Client: A tryptophan stands out on the rim of this site, in a DUF2750 domain-containing protein from Candidatus Paracaedibacteraceae. My starting point is a 77-residue minibinder.

Target: MNSELDLEKEFNGRALKFIEEAVATEKIYVLVQDKMCVQTESLEFTREDDEPLDTIPLWTESYVENAKTWAEDYATLEEMPVSYLIEEFLPEIEEGYCSVGLNWDQDGIGRELPPFHLVQLLVKQVKEGKITEKDLDISEE

Starting binder: KYNPERERNAILAAMLMQKLREAKSVEERKRAIDEIFEQLDPETAIGVGRIVLRRDRGGAFAGVAAYLLEKMEEAAQ

The two are predicted to dock like this:
Amino acid sequence: MNSELDLEKEFNGRALKFIEEAVATEKIYVLVQDKMCVQTESLEFTREDDEPLDTIPLWTESYVENAKTWAEDYATLEEMPVSYLIEEFLPEIEEGYCSVGLNWDQDGIGRELPPFHLVQLLVKQVKEGKITEKDLDISEE
Amino acid sequence: KYNPERERNAILAAMLMQKLREAKSVEERKRAIDEIFEQLDPETAIGVGRIVLRRDRGGAFAGVAAYLLEKMEEAAQ
């Protein structure tokens, strides 16, 4: 079944799995080209001038094959500890400059979150372990 | 800022990409593209097409990329 609702649930499922698996394995993966994290045009967010934001896609262990397929020969996967992700990587992303993609599929499509939102959910997962689709909802304000 | 129309376009692009992967011929792939431009308003269809073209890093849909671009250009007129 490939209805809009089925795909929305599949996108959300991969995003929730990112949060669960990142905490459980304590590591995530990012694509690197020329010593820089790969970025692509955001599908969910725009800047205040209505131009597209950039997105840095991230994957957990169960989804690294999607990243390899999407990247082919352009980039390599590099491992990042979740502690570094939470404490250094995500906080250095200024709000409104980039979003982060979560376990995108082999075509490079999936959910995105603002960096601070992902930090909040990762911390919540560590403390409580009760992340649901409602937690992925993005406040306009 | 969050843009729900862009999110919907991403979902629609995933649907088209799935149909393109499942198609067994170039003709079936072209038919799937035709349906997007028949069923959606031109602005939405163009947006969906741009996502497909930008996300196809490995050229998996290269056999219909020119066709998709042509349909997008026609819809933009």
């Amino acid at each position: 079944m490939n209805s809009e609702l089925d795909l929305e649930k599949e996108f959300n499922g991969r995003a929730l799995k990112f949060i669960e698996e990142a905490v459980a394995t304590e590591k995530i993966y990012v694509l690197v080209q020329d010593k820089m994290c790969v970025q692509t045009e955001s599908l969910e967010f725009t800047r205040e001038d209505d131009e597209p934001l950039d997105t840095i896609p991230l994957w957990t262990e169960s989804y690294v094959e999607n990243a390899k397929t999407w990247a082919e020969d352009y980039a390599t996967l590099e491992e990042m500890p979740v502690s570094y992700l939470i404490e250094e990587f995500l906080p250095e992303i200024e709000e409104g400059y980039c979003s982060v993609g979560l376990n995108w599929d082999q075509d490079g499509i999936g959910r995105e979150l603002p960096p601070f939102h992902l930090v909040q959910l990762l911390v919540k997962q560590v403390k409580e372990g009760k992340i649901t689709e409602k937690d992925l909802d993005i406040s306009e304000e | 800022k969050y843009n729900p129309e862009r999110e919907r376009n991403a979902i629609l692009a995933a649907m088209l990409m799935q149909k393109l992967r499942e198609a067994k011929s170039v003709e079936e792939r072209k038919r799937a593209i035709d349906e997007i431009f028949e069923q959606l308003d031109p602005e939405t269809a163009i947006g969906v097409g741009r996502i497909v073209l930008r996300r196809d890093r490995g050229g998996a849909f290269a056999g219909v990329a020119a066709y998709l671009l042509e349909k997008m250009e026609e819809a933009a007129q």

Consultant: That is the target's W70. The site also offers hydrophobic F11, L43 and I109 among many acidic residues. Every structure and binding change here is a computational prediction, with nothing measured. Each step is compared with the reference, the best design so far.

Client: The binder's A13, in helix 1, has no steady target contact. Would A13S hurt its grip?

Consultant: No, predicted binding holds steady. Serine only grazes the target's I109, apparently too peripheral a contact to matter. The reference stays.

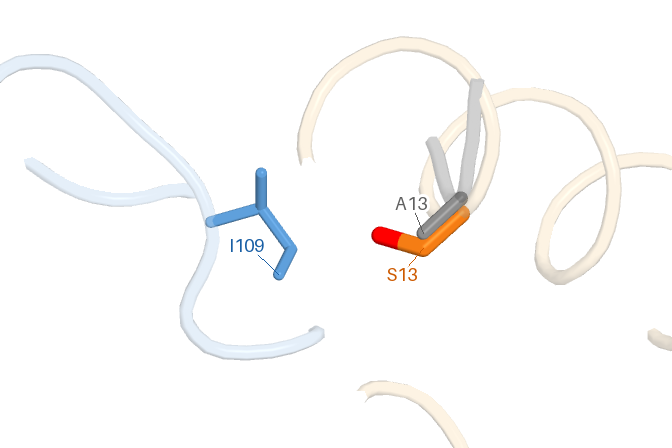
A13S near the target's I109, with the old side chain gray, the new one orange and target residues blue. Here and below, any dashes link polar atoms that lie close in one sampled model; some don't hold up in repeat predictions, and the text doesn't count them.

Client: R21, further along that helix, forms a salt bridge with the target's D107. Does R21K improve, impair or maintain binding?

Consultant: It likely maintains it, so the reference is unchanged. Lysine keeps the positive charge, but its position is too uncertain to say the bridge survives.

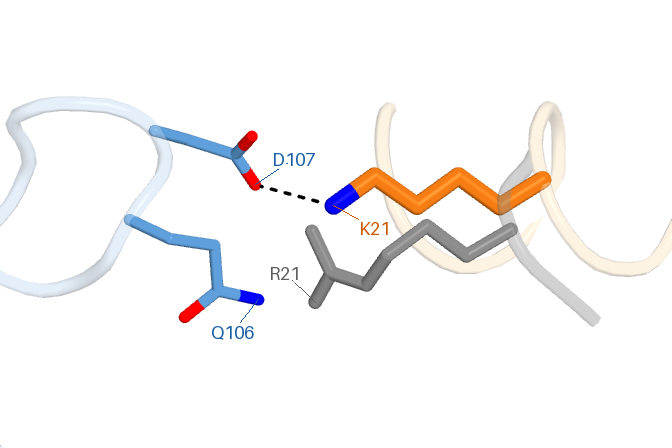
R21K beside the target's Q106 and D107.

Client: L12, also in helix 1, rests against the target's E4. Is L12R neutral?

Consultant: Yes, as modelled. Arginine barely reaches E4 and forms no salt bridge, which may be why the charge adds nothing. We keep leucine.

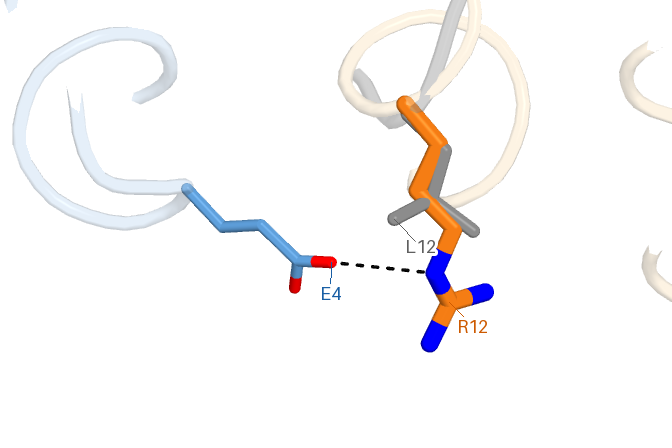
L12R next to the target's E4.

Client: M17 in helix 1 lies against the target's D107, and R54 in helix 3 pairs with its E41. Would M17F/R54E weaken the hold?

Consultant: No, predicted binding improves, and this becomes the reference. F17 covers both D107 and I109, while E54 hydrogen-bonds to the target's T40, despite sitting near the like-charged E41. Broader packing or the new bond could be responsible; this step cannot separate them.

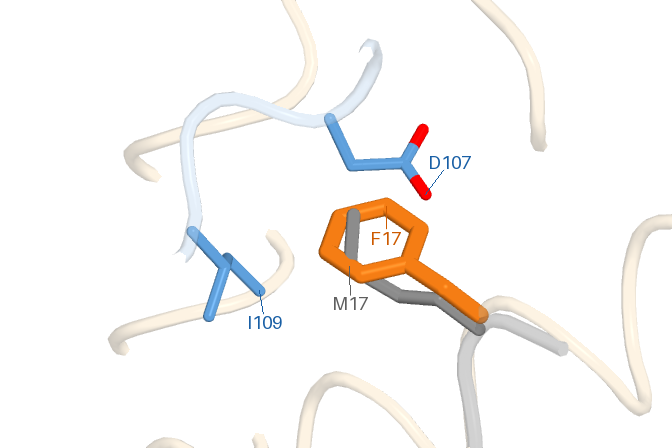
M17F shown with the target's D107 and I109.

Client: With F17 on the target's D107 and I109, what is your estimate for F17Y?

Consultant: It likely impairs binding, so phenylalanine stays. Tyrosine touches the same two residues, leaving no clear explanation in the contacts. Perhaps its hydroxyl is costly to bury without a partner.

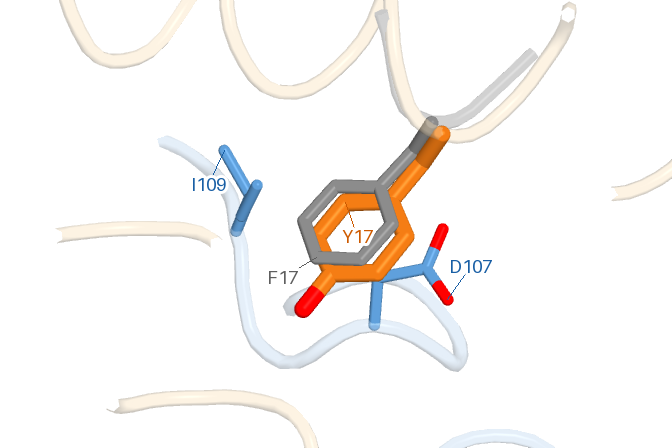
F17Y against the target's D107 and I109.

Client: E54 bonds to the target's T40, and R57, in the loop after helix 3, leans on its W70. Is E54R/R57G a neutral change?

Consultant: No, it is predicted to be detrimental and is dropped. R54 regains the E41 salt bridge, but glycine makes no steady contact, and the binder's R55 also loses hold of W70. Uncovering the tryptophan is a plausible cost, though either mutation could contribute.

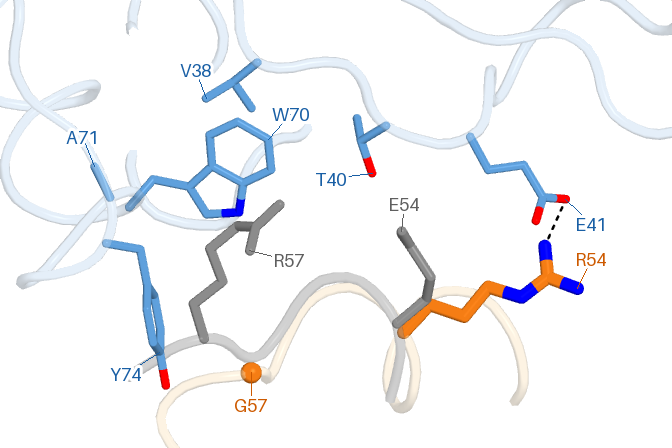
E54R/R57G among the target's V38, T40, E41, W70, A71 and Y74.

Client: Would R57I alone, replacing that arginine on the target's W70, hurt binding?

Consultant: No, the prediction improves, and we carry it forward. Isoleucine packs against the target's W70, A71 and Y74, and the binder's E54 gains a hydrogen bond to the E41 backbone. A branched hydrocarbon probably suits this aromatic patch better than a long, charged chain.

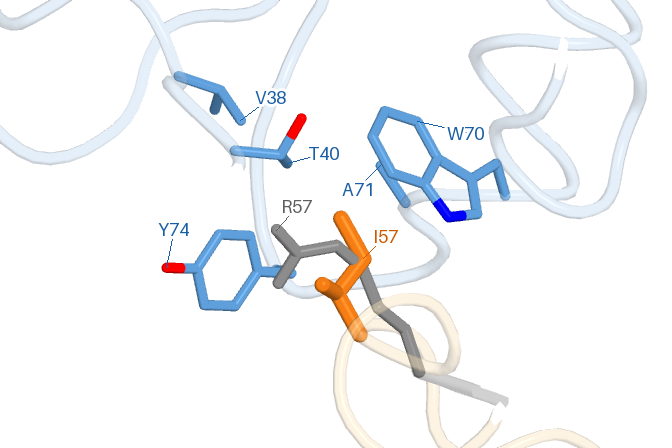
R57I with the target's V38, T40, W70, A71 and Y74.

Client: E7, just before helix 1, makes a backbone hydrogen bond with the target's L43 and sits near its E8 and E44. How do you expect E7P to fare?

Consultant: It likely improves binding and joins the reference. Proline only brushes L43 and E44, and the backbone bond is gone. The gain may come from removing a negative charge among glutamates, or from stiffening the start of the helix.

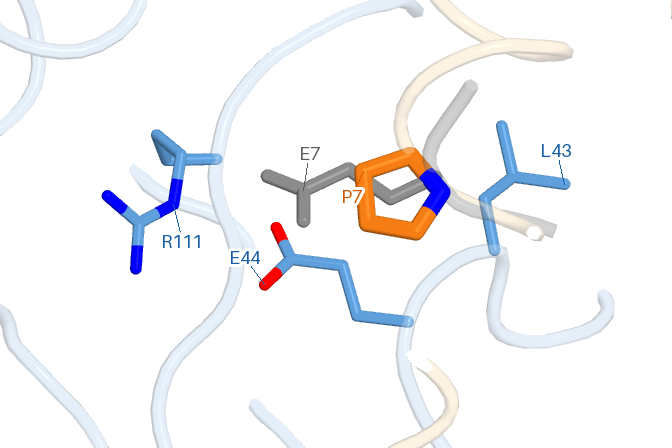
E7P near the target's L43, E44 and R111.

Client: I57 contacts the target's W70, A71 and Y74. Does I57P leave binding as it is?

Consultant: No, it is predicted to be strongly detrimental, so isoleucine remains. Proline reaches only W70, and the binder's neighboring G58 loses its backbone hydrogen bond to that residue. The ring probably both covers less surface and bends the loop unfavorably.

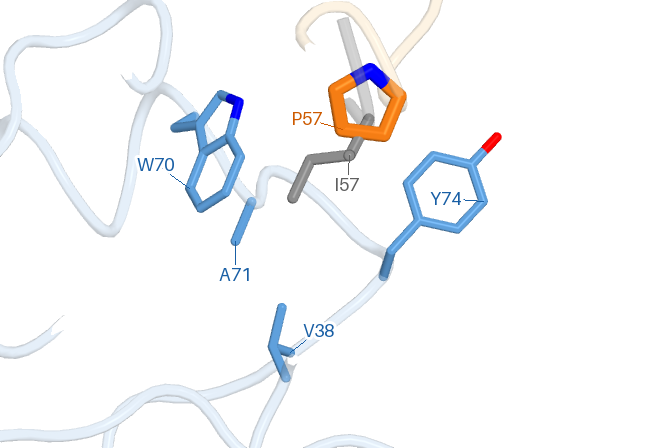
I57P beside the target's V38, W70, A71 and Y74.

Client: Y2, in the binder's opening loop, packs against the target's E44, F45 and I138. A60, in the loop after helix 3, hardly touches its E72. Would Y2R/A60K loosen the grip?

Consultant: No, modelled binding improves, making this the reference. R2 forms a salt bridge with E44 and keeps F45, though the target's positive R111 is close. K60 bridges to E72 and hydrogen-bonds to the target's T69 backbone. Both plausibly exploit the acidic surface, but their shares are unknown.

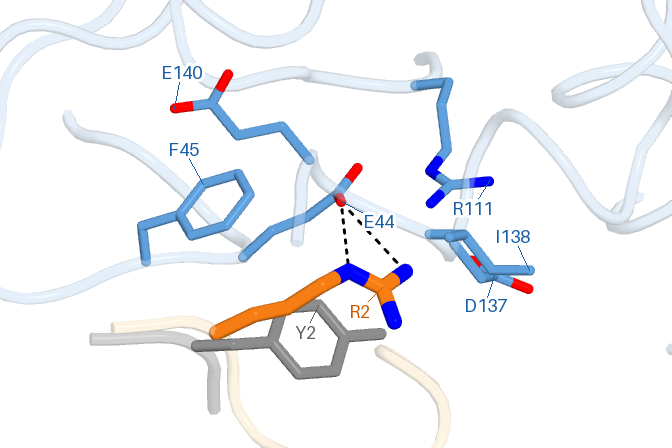
Y2R with the target's E44, F45, R111, D137, I138 and E140.

Client: In helix 1, A10 sits on the target's L43, while R21 touches its Q106 and pairs with D107. What do you estimate for A10L/R21I?

Consultant: It likely impairs binding severely, and we discard it. L10 contacts the target's F11 and I109 instead of L43, and I21 barely meets D107. Crowding at position 10 and the lost salt bridge are both suspects.

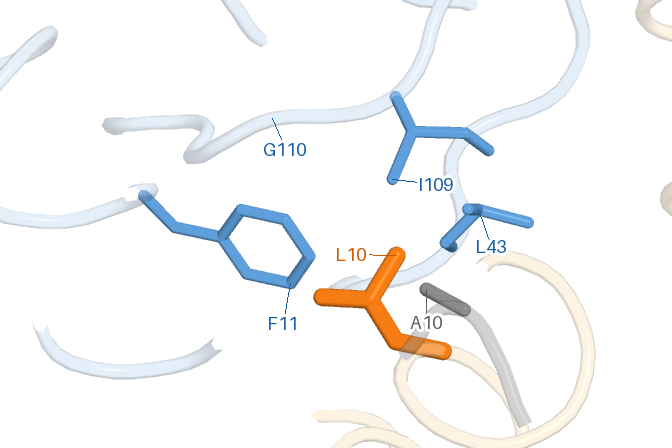
A10L among the target's F11, L43, I109 and G110.

Client: R21 still holds the target's Q106 and D107, and the binder's loop residue F61 just skims D107. Is R21Y/F61M neutral?

Consultant: No, predicted binding falls sharply, and the reference stands. Neither new side chain makes steady target contact. With lysine tolerated at 21, positive charge there looks useful, but both uncharged replacements come with a second mutation, so that remains an inference.

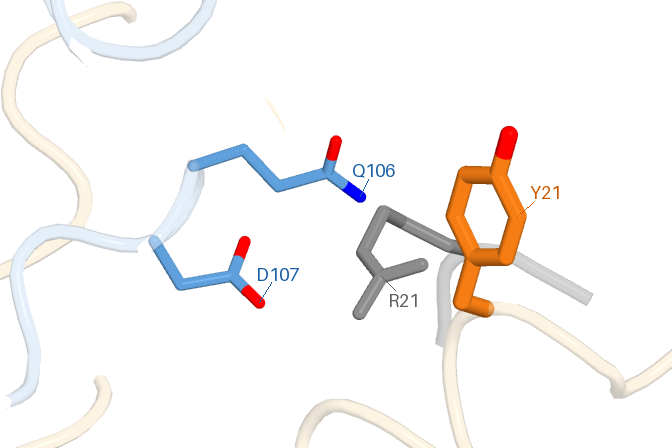
R21Y near the target's Q106 and D107.

Client: R55 in helix 3 hydrogen-bonds to the target's T40, W70 and the backbones of E41 and G108, and packs against L43, W104 and I109. K60 holds the target's T69 and E72. Would R55Q/K60F hurt?

Consultant: Yes, it is expected to weaken binding and is set aside. Glutamine keeps T40, L43, W70 and G108 but loses E41, W104 and I109. Phenylalanine merely grazes E72. The shorter reach and the missing salt bridge could each matter.

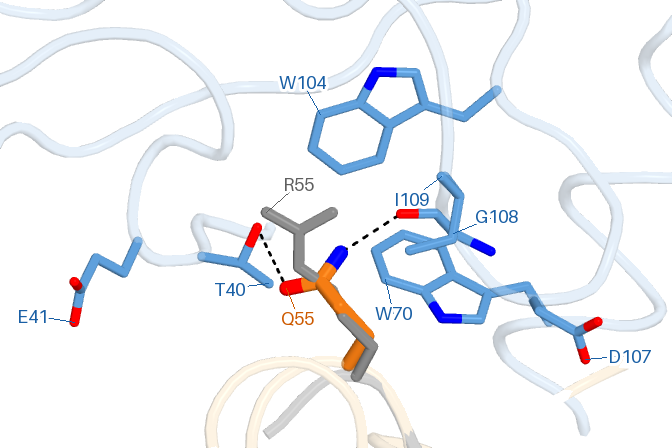
R55Q with the target's T40, E41, W70, W104, D107, G108 and I109.

Client: What about K60L alone, replacing the lysine bonded to the target's T69 and E72?

Consultant: It likely impairs binding greatly, so lysine stays. Leucine finds no steady contact, suggesting that this spot rewards a long, charged side chain. The contacts do not explain why the drop exceeds that of the pair containing K60F.

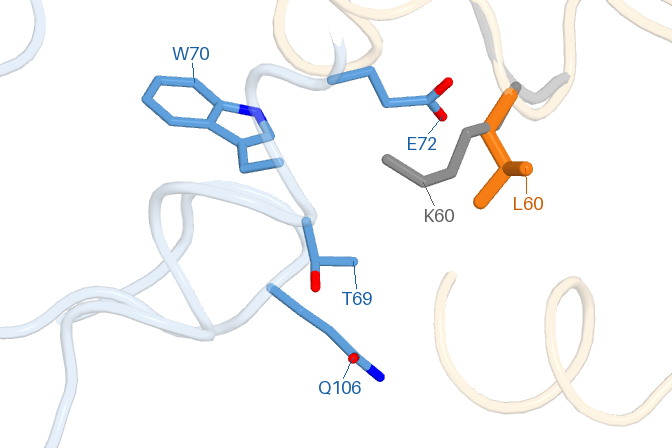
K60L beside the target's T69, W70, E72 and Q106.

Client: And is R55L neutral, given the arginine's bonds to the target's T40, E41, W70 and G108?

Consultant: No, it is detrimental in the prediction and is not kept. Leucine packs against the target's T40 and I109 and retains the main-chain bond to W70, but its side chain cannot hydrogen-bond. This pocket seems to need arginine's combination of length and donors.

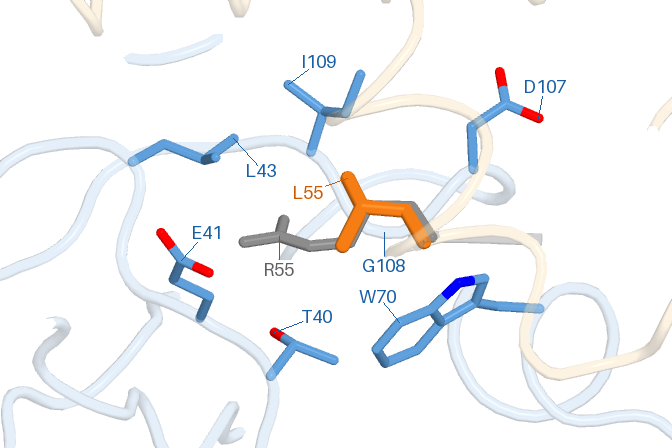
R55L among the target's T40, E41, L43, W70, D107, G108 and I109.

Client: Would A10V, changing the alanine on the target's L43, hurt the grip?

Consultant: Yes, modelled binding weakens, and alanine stays. Valine still touches L43, but the binder's A14 loses the target's F11 and I109, and R55 loses I109 too. Extra bulk may prop the helix away, which would also fit the result with leucine here.

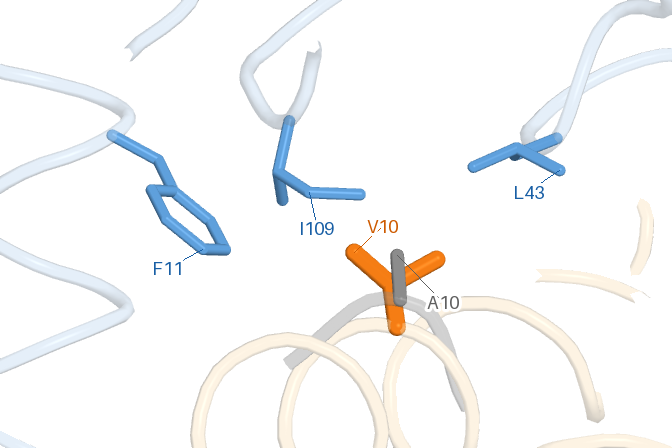
A10V with the target's F11, L43 and I109.

Client: Which design comes out best overall?

Consultant: The one carrying Y2R/E7P/M17F/R54E/R57I/A60K. It is predicted to bind far better than the start, with a confidently modelled interface.

Final binder: KRNPERPRNAILAAMLFQKLREAKSVEERKRAIDEIFEQLDPETAIGVGRIVLERDIGGKFAGVAAYLLEKMEEAAQ

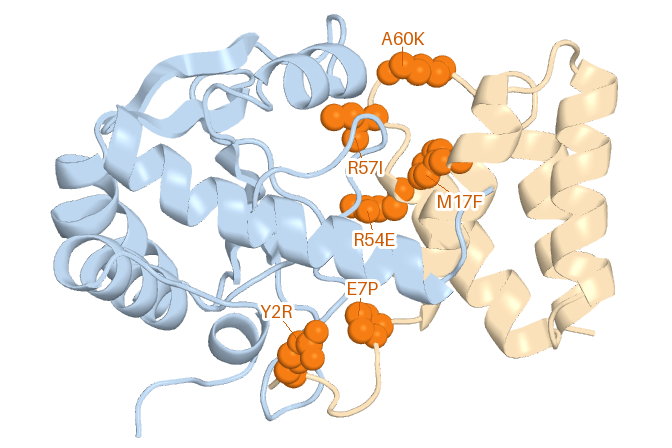
The final complex, with the target pale blue, the binder pale orange and side chains that differ from the start as orange spheres.

Client: So what does this target want from a binder?

Consultant: The predictions favor a close hydrophobic fit ringed by polar anchors. Keep the binder's A10 small against the target's L43, with I11 and A14 on its F11, and use phenylalanine at 17 over its D107 and I109. Arginine at 55 supplies the hydrogen-bond network around the target's T40, isoleucine at 57 covers its W70 and Y74, and lysine at 60 reaches its T69 and E72.

With less certainty, since they change in pairs, the predictions also favor positive residues at 2 and 21, facing the target's E44 and D107, and glutamate at 54. Proline is preferred to glutamate at 7, while the substitutions at 12 and 13 make little difference. Avoid bulk at 10, tyrosine at 17, proline and possibly glycine at 57, and hydrophobic replacements at 55, 60 and probably 21.